# Side-chain changes in a nanobody against a Roadblock/LAMTOR2 domain

The target was a Roadblock/LAMTOR2 domain-containing protein from Thermaceae, possibly just one domain of the full protein.

Target sequence: MREFEAVLSNLVVEVGGLYAAALGGVDGLMIEGFSRAQAVDLESAVAEHAGLLRATRERYAATMSTPAIQEWLAVGDPIVGYVRPVSDEYFLLCVASPEVNLGQLRLKATQAADVLKGVLS

The binder was a 118-residue nanobody, starting from: QVQLQESGGGLVQPGGSLRLSCAASGSTSNIKFMGWYRQVPGKERELVATITSDGDKNFADSARGRFTISRGNAKNTVYLQMNNLKPEDTAVYYCWSITGSKYAEETWGQGTQVTVSS

Predicted starting complex, target first:
């Protein structure tokens, strides 16, 4: 889909240190992706993060009386993973350098997710 | 493969203007982005401006309002017009492009020096 590709590629190019972005289903299937990093296996990353999102939702519902997750961030070395649900069925995955500006990433990813939600409607 | 060749760098006084050109050659039909990064010695390359194949433009905050980016008639050449240049604009400017859809292939030019000094 041209609209998905445009949103994802603009996000990756605009945010310094962002290696890749993908729109995935919570079922683990990648809808669209864009990667500047040759070593990133984006389909596998989507599948693994879909599993993490489902598990996180289940644990929050069970322990904190809230199943609604608005964003999820894992800061590691050498990779930062960022997930923002787009809807009940879809999420935005961002894969970034540890040196990424987290404020910029979160802002731009939120804007991208809003656009993707609109396209999916 | 895509090859990129920059031109137009040089020495200019503060407040002056320069126009950088970048010509793409080779397998150019799938170029999705073209644009400019710059690098000061000892620092990482930073984005200056981009233009998509559809003509959408993006600028770093440091360039917004002072720089413009455009494409040539054949869409394989991009230009960076830099106005009101400041000493902090001194850097090596690299033309850059992305081809491909899901897994980008990046291409970088050799760089052209811009020096802003009185």
């Amino acid at each position: 889909m041209r609209e998905f590709e445009a949103v994802l590629s603009n996000l990756v190019v605009e945010v310094g240190g962002l290696y890749a972005a993908a729109l995935g289903g919570v079922d683990g299937l990648m809808i669209e992706g864009f990667s500047r990093a040759q070593a990133v296996d984006l389909e596998s990353a989507v599948a693994e993060h879909a599993g993490l999102l489902r598990a996180t939702r289940e644990r929050y519902a069970a322990t904190m009386s809230t199943p609604a997750i608005q964003e999820w961030l894992a800061v590691g070395d050498p990779i930062v993973g960022y997930v923002r649900p787009v809807s009940d069925e879809y999420f935005l995955l961002c894969v970034a350098s540890p040196e990424v500006n987290l404020g910029q990433l979160r802002l731009k990813a939120t804007q991208a997710a809003d656009v993707l939600k609109g396209v999916l409607s | 493969q895509v090859q990129l060749q920059e031109s137009g760098g040089g020495l200019v006084q503060p407040g002056g203007s320069l126009r950088l050109s970048c010509a793409a050659s080779g397998s150019t039909s799938n170029i999705k982005f073209m644009g400019w990064y710059r690098q000061v010695p000892g620092k990482e390359r930073e984005l200056v401006a981009t233009i998509t194949s559809d003509g959408d433009k993006n600028f770093a905050d440091s360039a917004r309002g002072r720089f413009t980016i455009s494409r040539g008639n054949a869409k394989n050449t991009v230009y960076l017009q830099m106005n009101n240049l400041k000493p902090e604009d001194t850097a090596v400017y690299y033309c850059w492009s992305i081809t491909g859809s899901k897994y980008a292939e990046e291409t970088w030019g050799q760089g052209t020096q811009v020096t802003v000094s009185s």

Numbering is sequential along each chain and follows no antibody scheme. The site on the target included a helix face running from Arg2 to Glu14, a strand from Glu32 to Ser35, and the following loop, which led into another helix at Leu42 and Glu43.

All structures and outcomes here were computed, with no assay behind any of them. Each variant was made from the best design so far, called the reference, and compared with it.

## 1. Tyr103 to Phe, Glu106 to Trp

Changing Tyr103 to Phe and Glu106 to Trp, both in the binder's CDR3, made predicted affinity fall sharply. Tyr103 had rested against target Ser35 and hydrogen-bonded to Glu43 and the Leu42 backbone, while Glu106 had formed a salt bridge with target Arg36. The pair removed both a hydroxyl and a complementary charge. No reliable complex was predicted, and either loss could have been responsible.

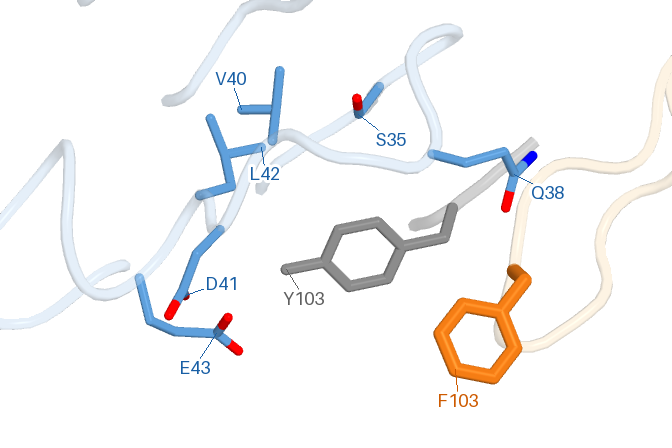
Tyr103 to Phe, laid onto the reference pose near target Ser35, Leu42 and Glu43, with the old side chain gray, the new one orange and target residues blue. Each close-up shows one of several predicted models, with close polar atoms joined by dashes; the text follows the consensus of the predictions, so the two can differ.

## 2. Ser101 to Asp, Tyr103 to Arg

With Ser101 to Asp and Tyr103 to Arg in CDR3, the variant scored far below the reference. Asp101, like the serine, only grazed the target. Arg103 made a backbone hydrogen bond to target Gln38 but reproduced none of the tyrosine's contacts, even though a positive charge might seem to suit target Glu43. Binder Glu44 also ended up near target Glu99, a potentially repulsive pairing.

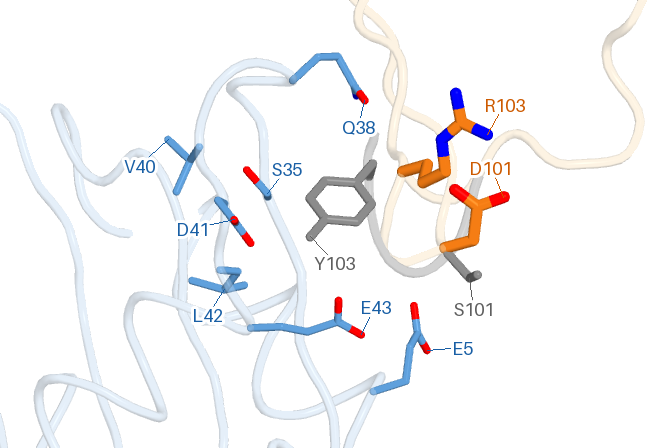
Tyr103 to Arg and Ser101 to Asp, with target Glu5, Ser35, Gln38 and Glu43.

## 3. Tyr103 to Trp

On its own, Tyr103 to Trp was predicted to diminish binding greatly. The binder could not be placed with confidence. Tryptophan is aromatic and can donate a hydrogen bond, but its wider ring probably could not fit where tyrosine had reached target Leu42 and Glu43.

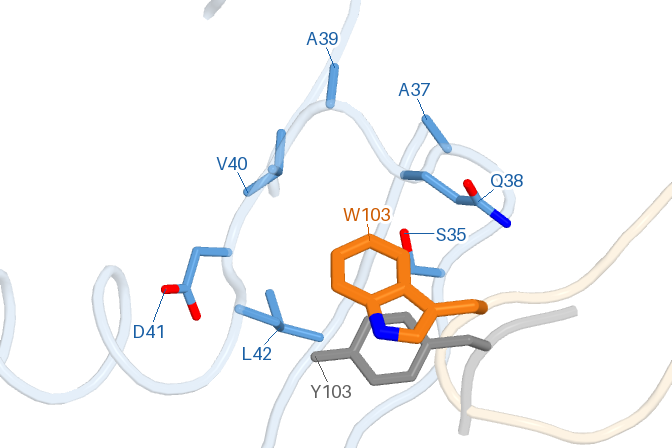
Tyr103 to Trp beside target Ser35, Gln38, Val40 and Leu42.

## 4. Lys102 to Tyr, Ala104 to His

Predicted binding was strongly reduced by Lys102 to Tyr together with Ala104 to His. Both original CDR3 residues had made backbone-to-backbone hydrogen bonds with target Ser35. Lys102 had also lain against target Met30 and paired with Glu43, and Ala104 had sat against Phe34. The variant's pose was too uncertain to interpret, though the lost charge and added bulk were both plausible causes.

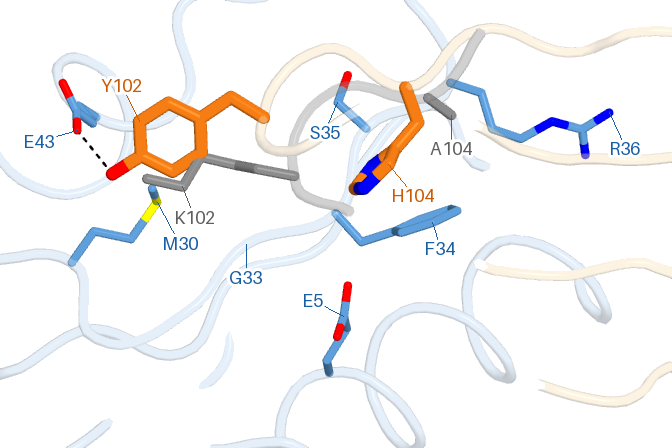
Lys102 to Tyr and Ala104 to His, with target Met30, Phe34, Ser35 and Glu43.

## 5. Lys32 to Leu, Ser101 to Tyr

Combining Lys32 to Leu in CDR1 with Ser101 to Tyr in CDR3 lowered predicted affinity. Tyr101 gained packing against target Glu5 and Glu32, plus a hydrogen bond to the latter. However, leucine could not keep the salt bridge from Lys32 to target Glu5, and binder Tyr103 lost its bond to Glu43. The new contacts apparently did not make up for the old ones.

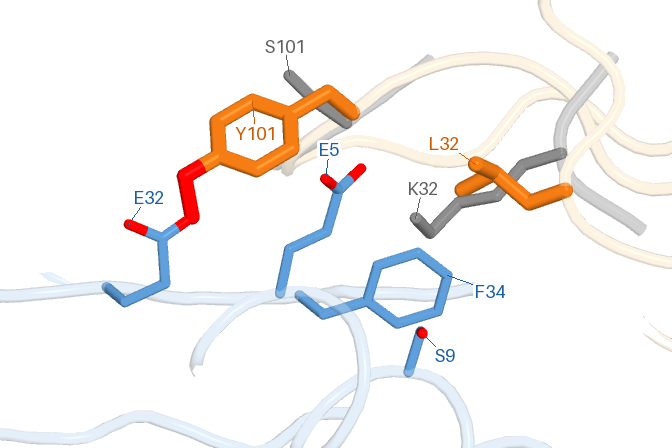
Ser101 to Tyr and Lys32 to Leu near target Glu5, Glu32 and Phe34.

## 6. Ser101 to Met

Ser101 to Met alone scored below the reference. Methionine pressed against target Glu5 and Phe34, and its backbone bonded to Ser35. Meanwhile, binder Lys32 lost its packing and salt bridge with Glu5, and Lys102 lost its backbone bond to Ser35. Filling the space around this small residue seemed to displace useful neighbors.

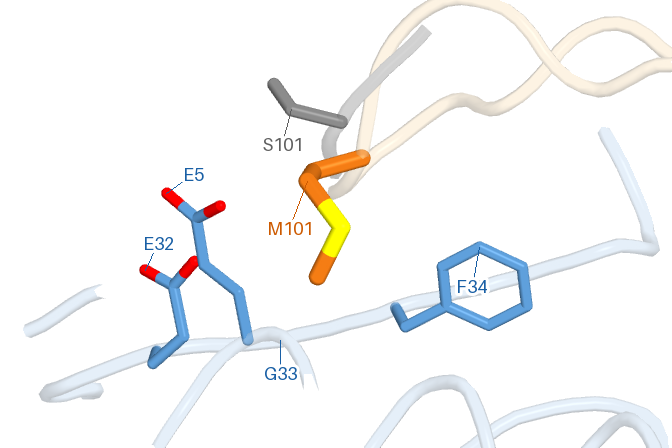
Ser101 to Met beside target Glu5, Gly33 and Phe34.

## 7. Phe33 to Pro, Glu106 to Ser

Predicted affinity dropped steeply with Phe33 to Pro in CDR1 and Glu106 to Ser in CDR3. Phe33 had covered Ser9, Asn10 and Val13 on the target helix. Proline offers less surface and constrains the backbone, while serine cannot replace the salt bridge to target Arg36. No dependable pose emerged, and the two effects could not be separated.

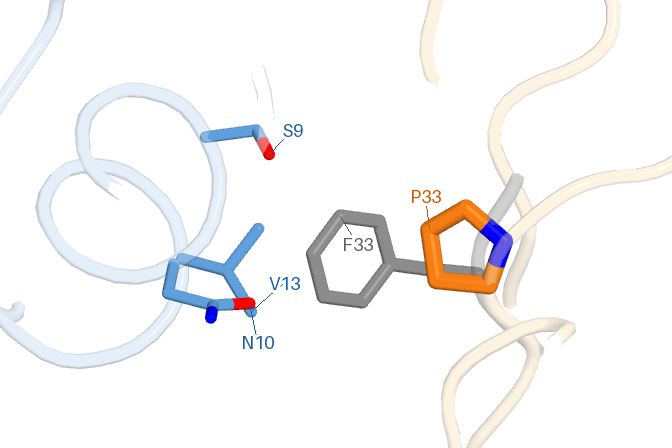
Phe33 to Pro, laid onto the reference pose against target Ser9, Asn10 and Val13.

## 8. Lys32 to His, Tyr103 to Arg

The variant carrying Lys32 to His and Tyr103 to Arg scored far below the reference. Its placement on the target was uncertain. Histidine, shorter and mostly neutral, would be a weaker partner for target Glu5, but Arg103 had already appeared in the large drop of variant 2, so histidine's own cost remained unknown.

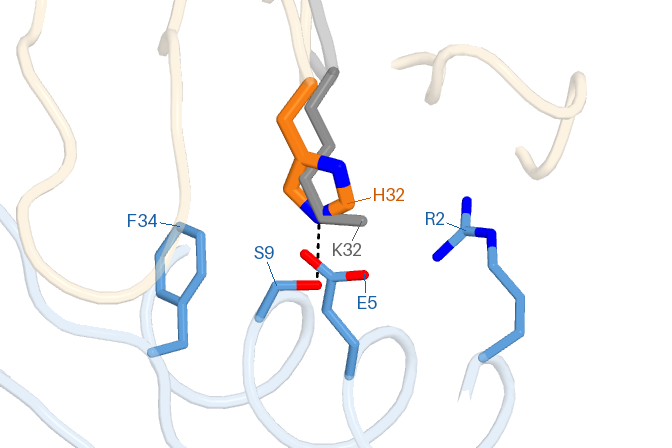
Lys32 to His near target Arg2, Glu5, Ser9 and Phe34.

## 9. Ile98 to Asp, Glu106 to Asn

Two CDR3 changes, Ile98 to Asp and Glu106 to Asn, were predicted to diminish binding severely. Ile98 had made hydrophobic contact with target Phe34, an unfavorable setting for a carboxylate, and asparagine removed the charge facing target Arg36. With no trustworthy structure, both explanations stayed tentative.

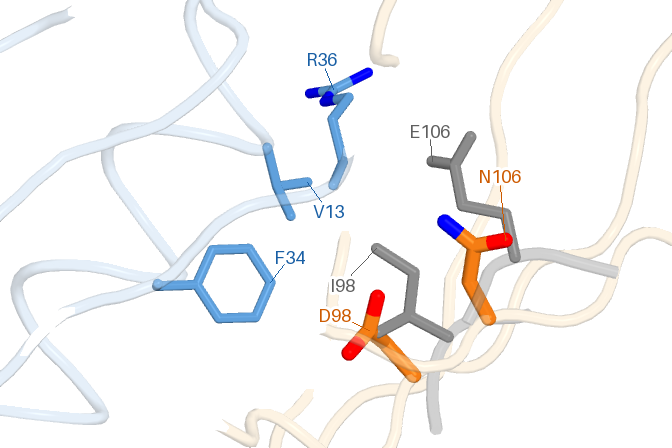
Ile98 to Asp and Glu106 to Asn, with target Val13, Phe34 and Arg36.

## 10. Thr52 to Asn

Thr52 to Asn in CDR2 raised predicted affinity. Threonine had only brushed target Asn10, whereas asparagine formed a hydrogen bond with it, probably helped by the amide's longer reach. Binder Thr50 also settled against target Val13. This variant became the reference.

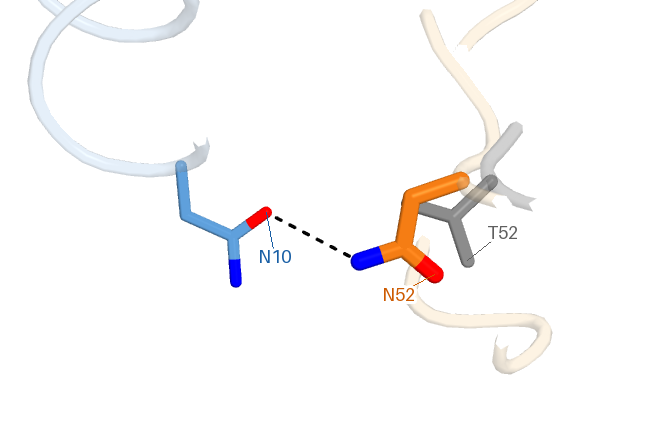
Thr52 to Asn next to target Asn10.

## 11. Asp54 to Tyr, Lys102 to Arg

Predicted binding was improved by Asp54 to Tyr in CDR2 together with Lys102 to Arg in CDR3. Tyr54 traded a salt bridge with target Arg2 for packing against Arg2 and Ala6. Arg102 preserved the lysine's contacts with target Met30, Ser35 and Glu43. Nearby, binder Tyr103 exchanged its hydrogen bond to Glu43 for one to the Val40 backbone, and Ala104 gained contact with target Arg36. Neither change was tried alone, so the credit belonged to the pair, and both were carried forward.

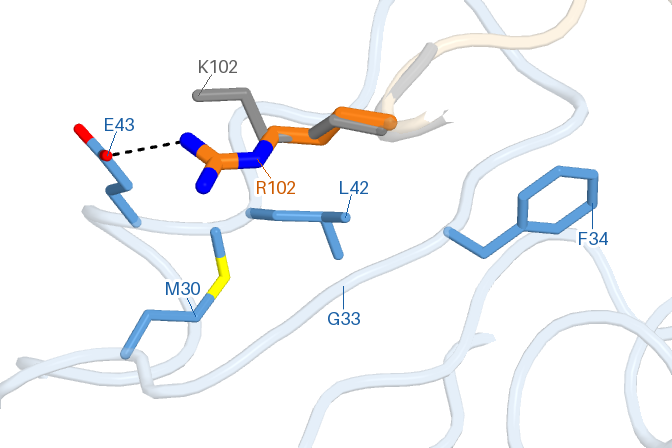
Lys102 to Arg with target Met30, Phe34, Leu42 and Glu43.

## 12. Phe33 to Ile

Phe33 to Ile scored below the new reference. Isoleucine kept contact with target Ser9 but no longer covered Asn10 or Val13. Binder Leu47 and Thr50 also came away from Val13, and Asn52 lost its bond to Asn10. The broad ring seemed to support this whole patch in a way that a smaller hydrophobic group could not.

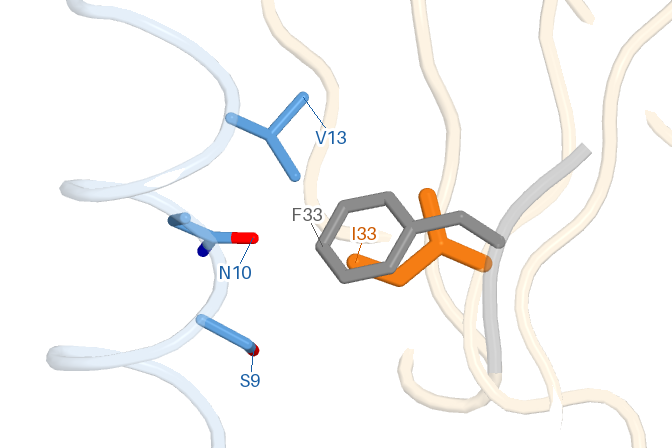
Ile replacing Phe33 opposite target Ser9, Asn10 and Val13.

## 13. Tyr103 to Gln

With Tyr103 to Gln, predicted affinity fell. Glutamine made only faint contact with target Ser35 and missed the hydrogen bonds to the Val40 and Leu42 backbone. The backbone bond to Ser35 shifted from binder Arg102 to Ser101, and Ala104 lost its packing on target Arg36. Polarity without the ring's reach and rigidity appeared insufficient.

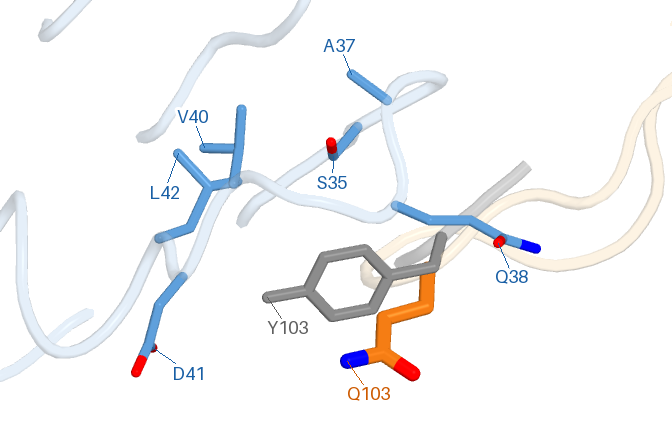
Tyr103 to Gln near target Ser35, Val40 and Leu42.

## 14. Ile98 to Trp

Ile98 to Trp greatly reduced predicted binding. The large ring spread over target Val12, Val13, Ser35 and Arg36, but gave up isoleucine's packing on Phe34. Binder Ala104 was parted from both Phe34 and Arg36. Tryptophan probably wedged CDR3 out of its close fit despite touching more of the target itself.

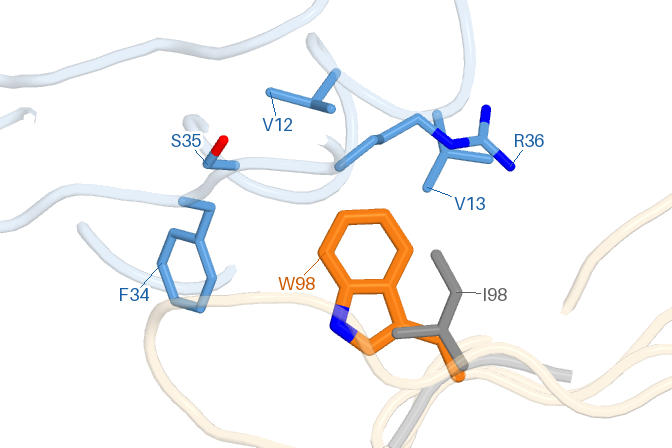
Ile98 to Trp among target Val12, Val13, Phe34 and Arg36.

## 15. Tyr103 to Phe

Tyr103 to Phe, this time alone, was predicted to diminish binding. Removing just the hydroxyl eliminated the hydrogen bonds to the backbone of target Val40 and Leu42. The ring now only skimmed Ser35, and binder Ala104 lost its packing on Arg36. Read alongside the glutamine and tryptophan variants, this suggested that the position needed both tyrosine's shape and its hydroxyl.

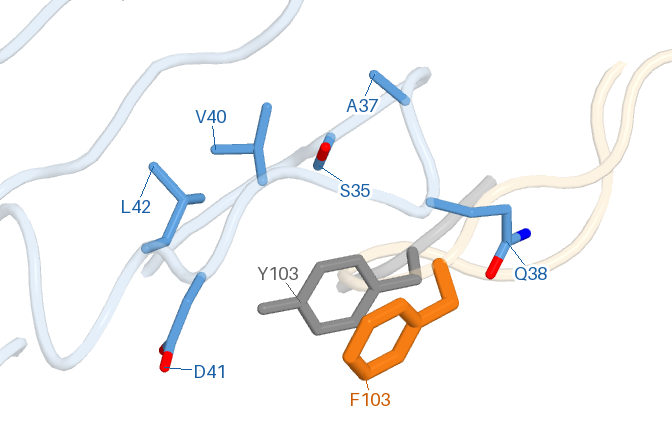
Tyr103 to Phe with target Ser35, Gln38, Val40 and Leu42.

## 16. Asn58 to Asp

Asn58 to Asp in CDR2 left predicted binding essentially unchanged. Aspartate still lay against target Glu14, now bringing like charges together, and binder Leu47 lost contact with target Val13. The contacts did not explain why this was tolerated. The reference kept Asn58.

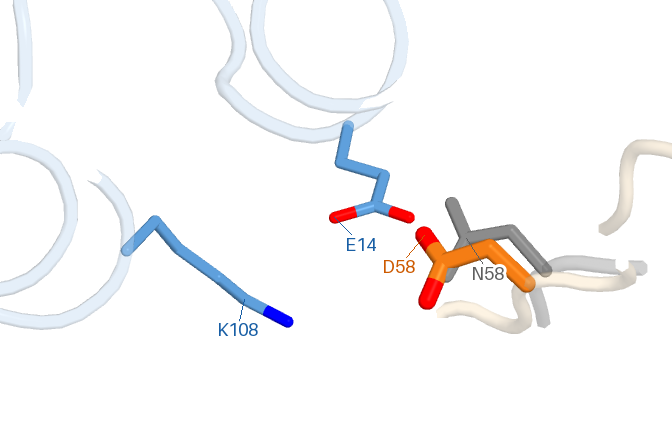
Asn58 to Asp near target Glu14 and Lys108.

## 17. Ala104 to His, Glu106 to Asp

Ala104 to His with Glu106 to Asp scored far below the reference. Asp106 retained the salt bridge to target Arg36. His104 kept the contacts with Phe34 and Ser35 and added a side-chain bond to the Ser35 backbone, but lost alanine's packing on Arg36 and backbone bond to Gln38. Binder Ile98 moved from Phe34 to Arg36, and framework Tyr37 lost its hydrogen bond to Arg36. Crowding by histidine or the acid's shorter reach could have caused this rearrangement.

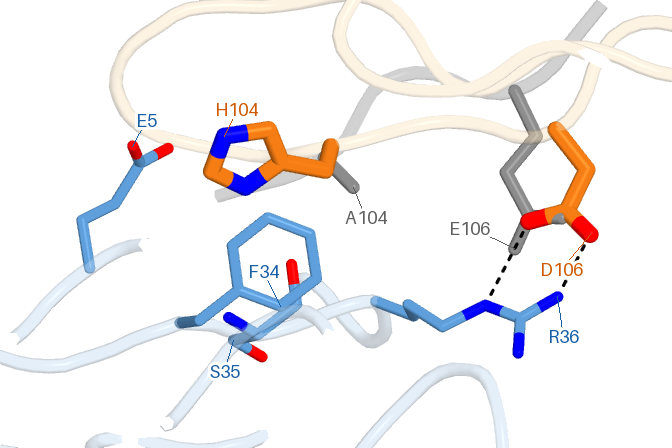
Ala104 to His and Glu106 to Asp, with target Phe34, Ser35 and Arg36.

## 18. Asn58 to Tyr

Asn58 to Tyr was predicted to boost binding. Tyrosine packed against target Glu14 as asparagine had, and binder Leu47 lost contact with Val13, so the contacts offered no clear explanation. A broader surface against the glutamate may have helped, which would also fit the lack of gain from the asparagine-sized aspartate. Tyr58 joined the reference.

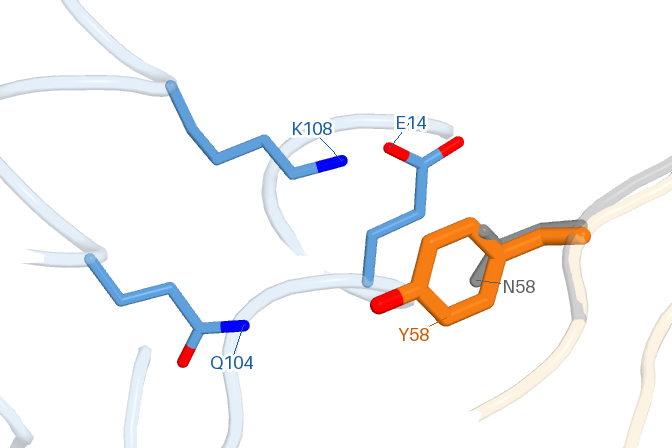
Asn58 to Tyr with target Glu14, Gln104 and Lys108.

## 19. Ile98 to Leu

Predicted affinity fell with Ile98 to Leu. Leucine still met target Phe34, but the rest of CDR3 adjusted. Binder Tyr103 regained its bond to target Glu43 while losing its packing on Gln38 and its bond to the Val40 backbone, and Ala104 lost its packing on Arg36. Since the two side chains are isomers, isoleucine's branching probably mattered in positioning the loop.

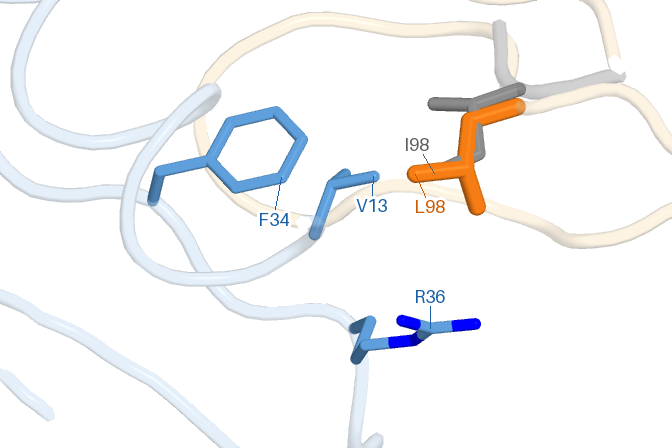
Ile98 to Leu beside target Val13, Phe34 and Arg36.

## The best design and what the predictions favored

Variant 18 was the best overall, carrying Thr52 to Asn, Asp54 to Tyr, Asn58 to Tyr and Lys102 to Arg. It scored far above the starting design, and its interface was predicted with confidence.

Final sequence: QVQLQESGGGLVQPGGSLRLSCAASGSTSNIKFMGWYRQVPGKERELVATINSYGDKYFADSARGRFTISRGNAKNTVYLQMNNLKPEDTAVYYCWSITGSRYAEETWGQGTQVTVSS

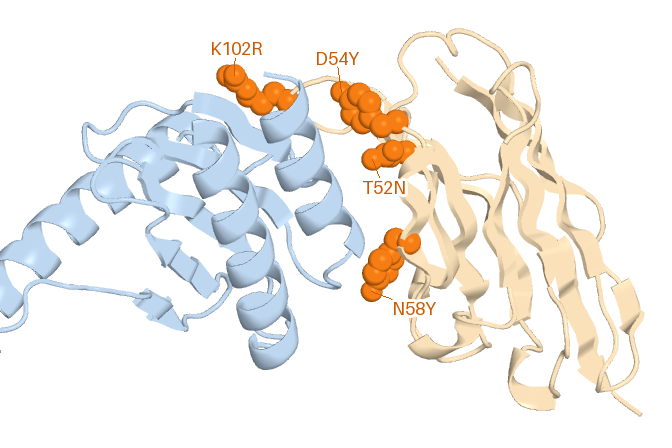
The final complex, with the target pale blue, the binder pale orange and side chains that differ from the start as orange spheres.

Along the target's strand and loop, the predictions favored a closely fitted CDR3, with the backbone of binder residues 102 and 104 bonded to target Ser35. Position 103 needed tyrosine, whose hydroxyl reached the Val40 and Leu42 backbone, and position 98 suited isoleucine against Phe34. Small residues at 101 and 104 appeared safest, although 104 was only changed in pairs.

Along the target's helix, they favored binder Phe33 across Ser9, Asn10 and Val13, an amide at 52 for Asn10, and tyrosine at 58 against Glu14. Tyr54 covered target Arg2 and Ala6, though its benefit was seen only together with Arg102. Binder Thr50 and Trp96 also rested on Val13, and Asp56 bonded to Asn10.

The best design matched charges as well: binder Lys32 with target Glu5, Arg102 with Glu32 and Glu43, and Glu106 with Arg36. Keeping these looked prudent, though none was tested in isolation. The predictions argued against replacing Tyr103, shrinking Phe33, reshaping Ile98, or adding CDR3 bulk that gained contacts at its neighbors' expense.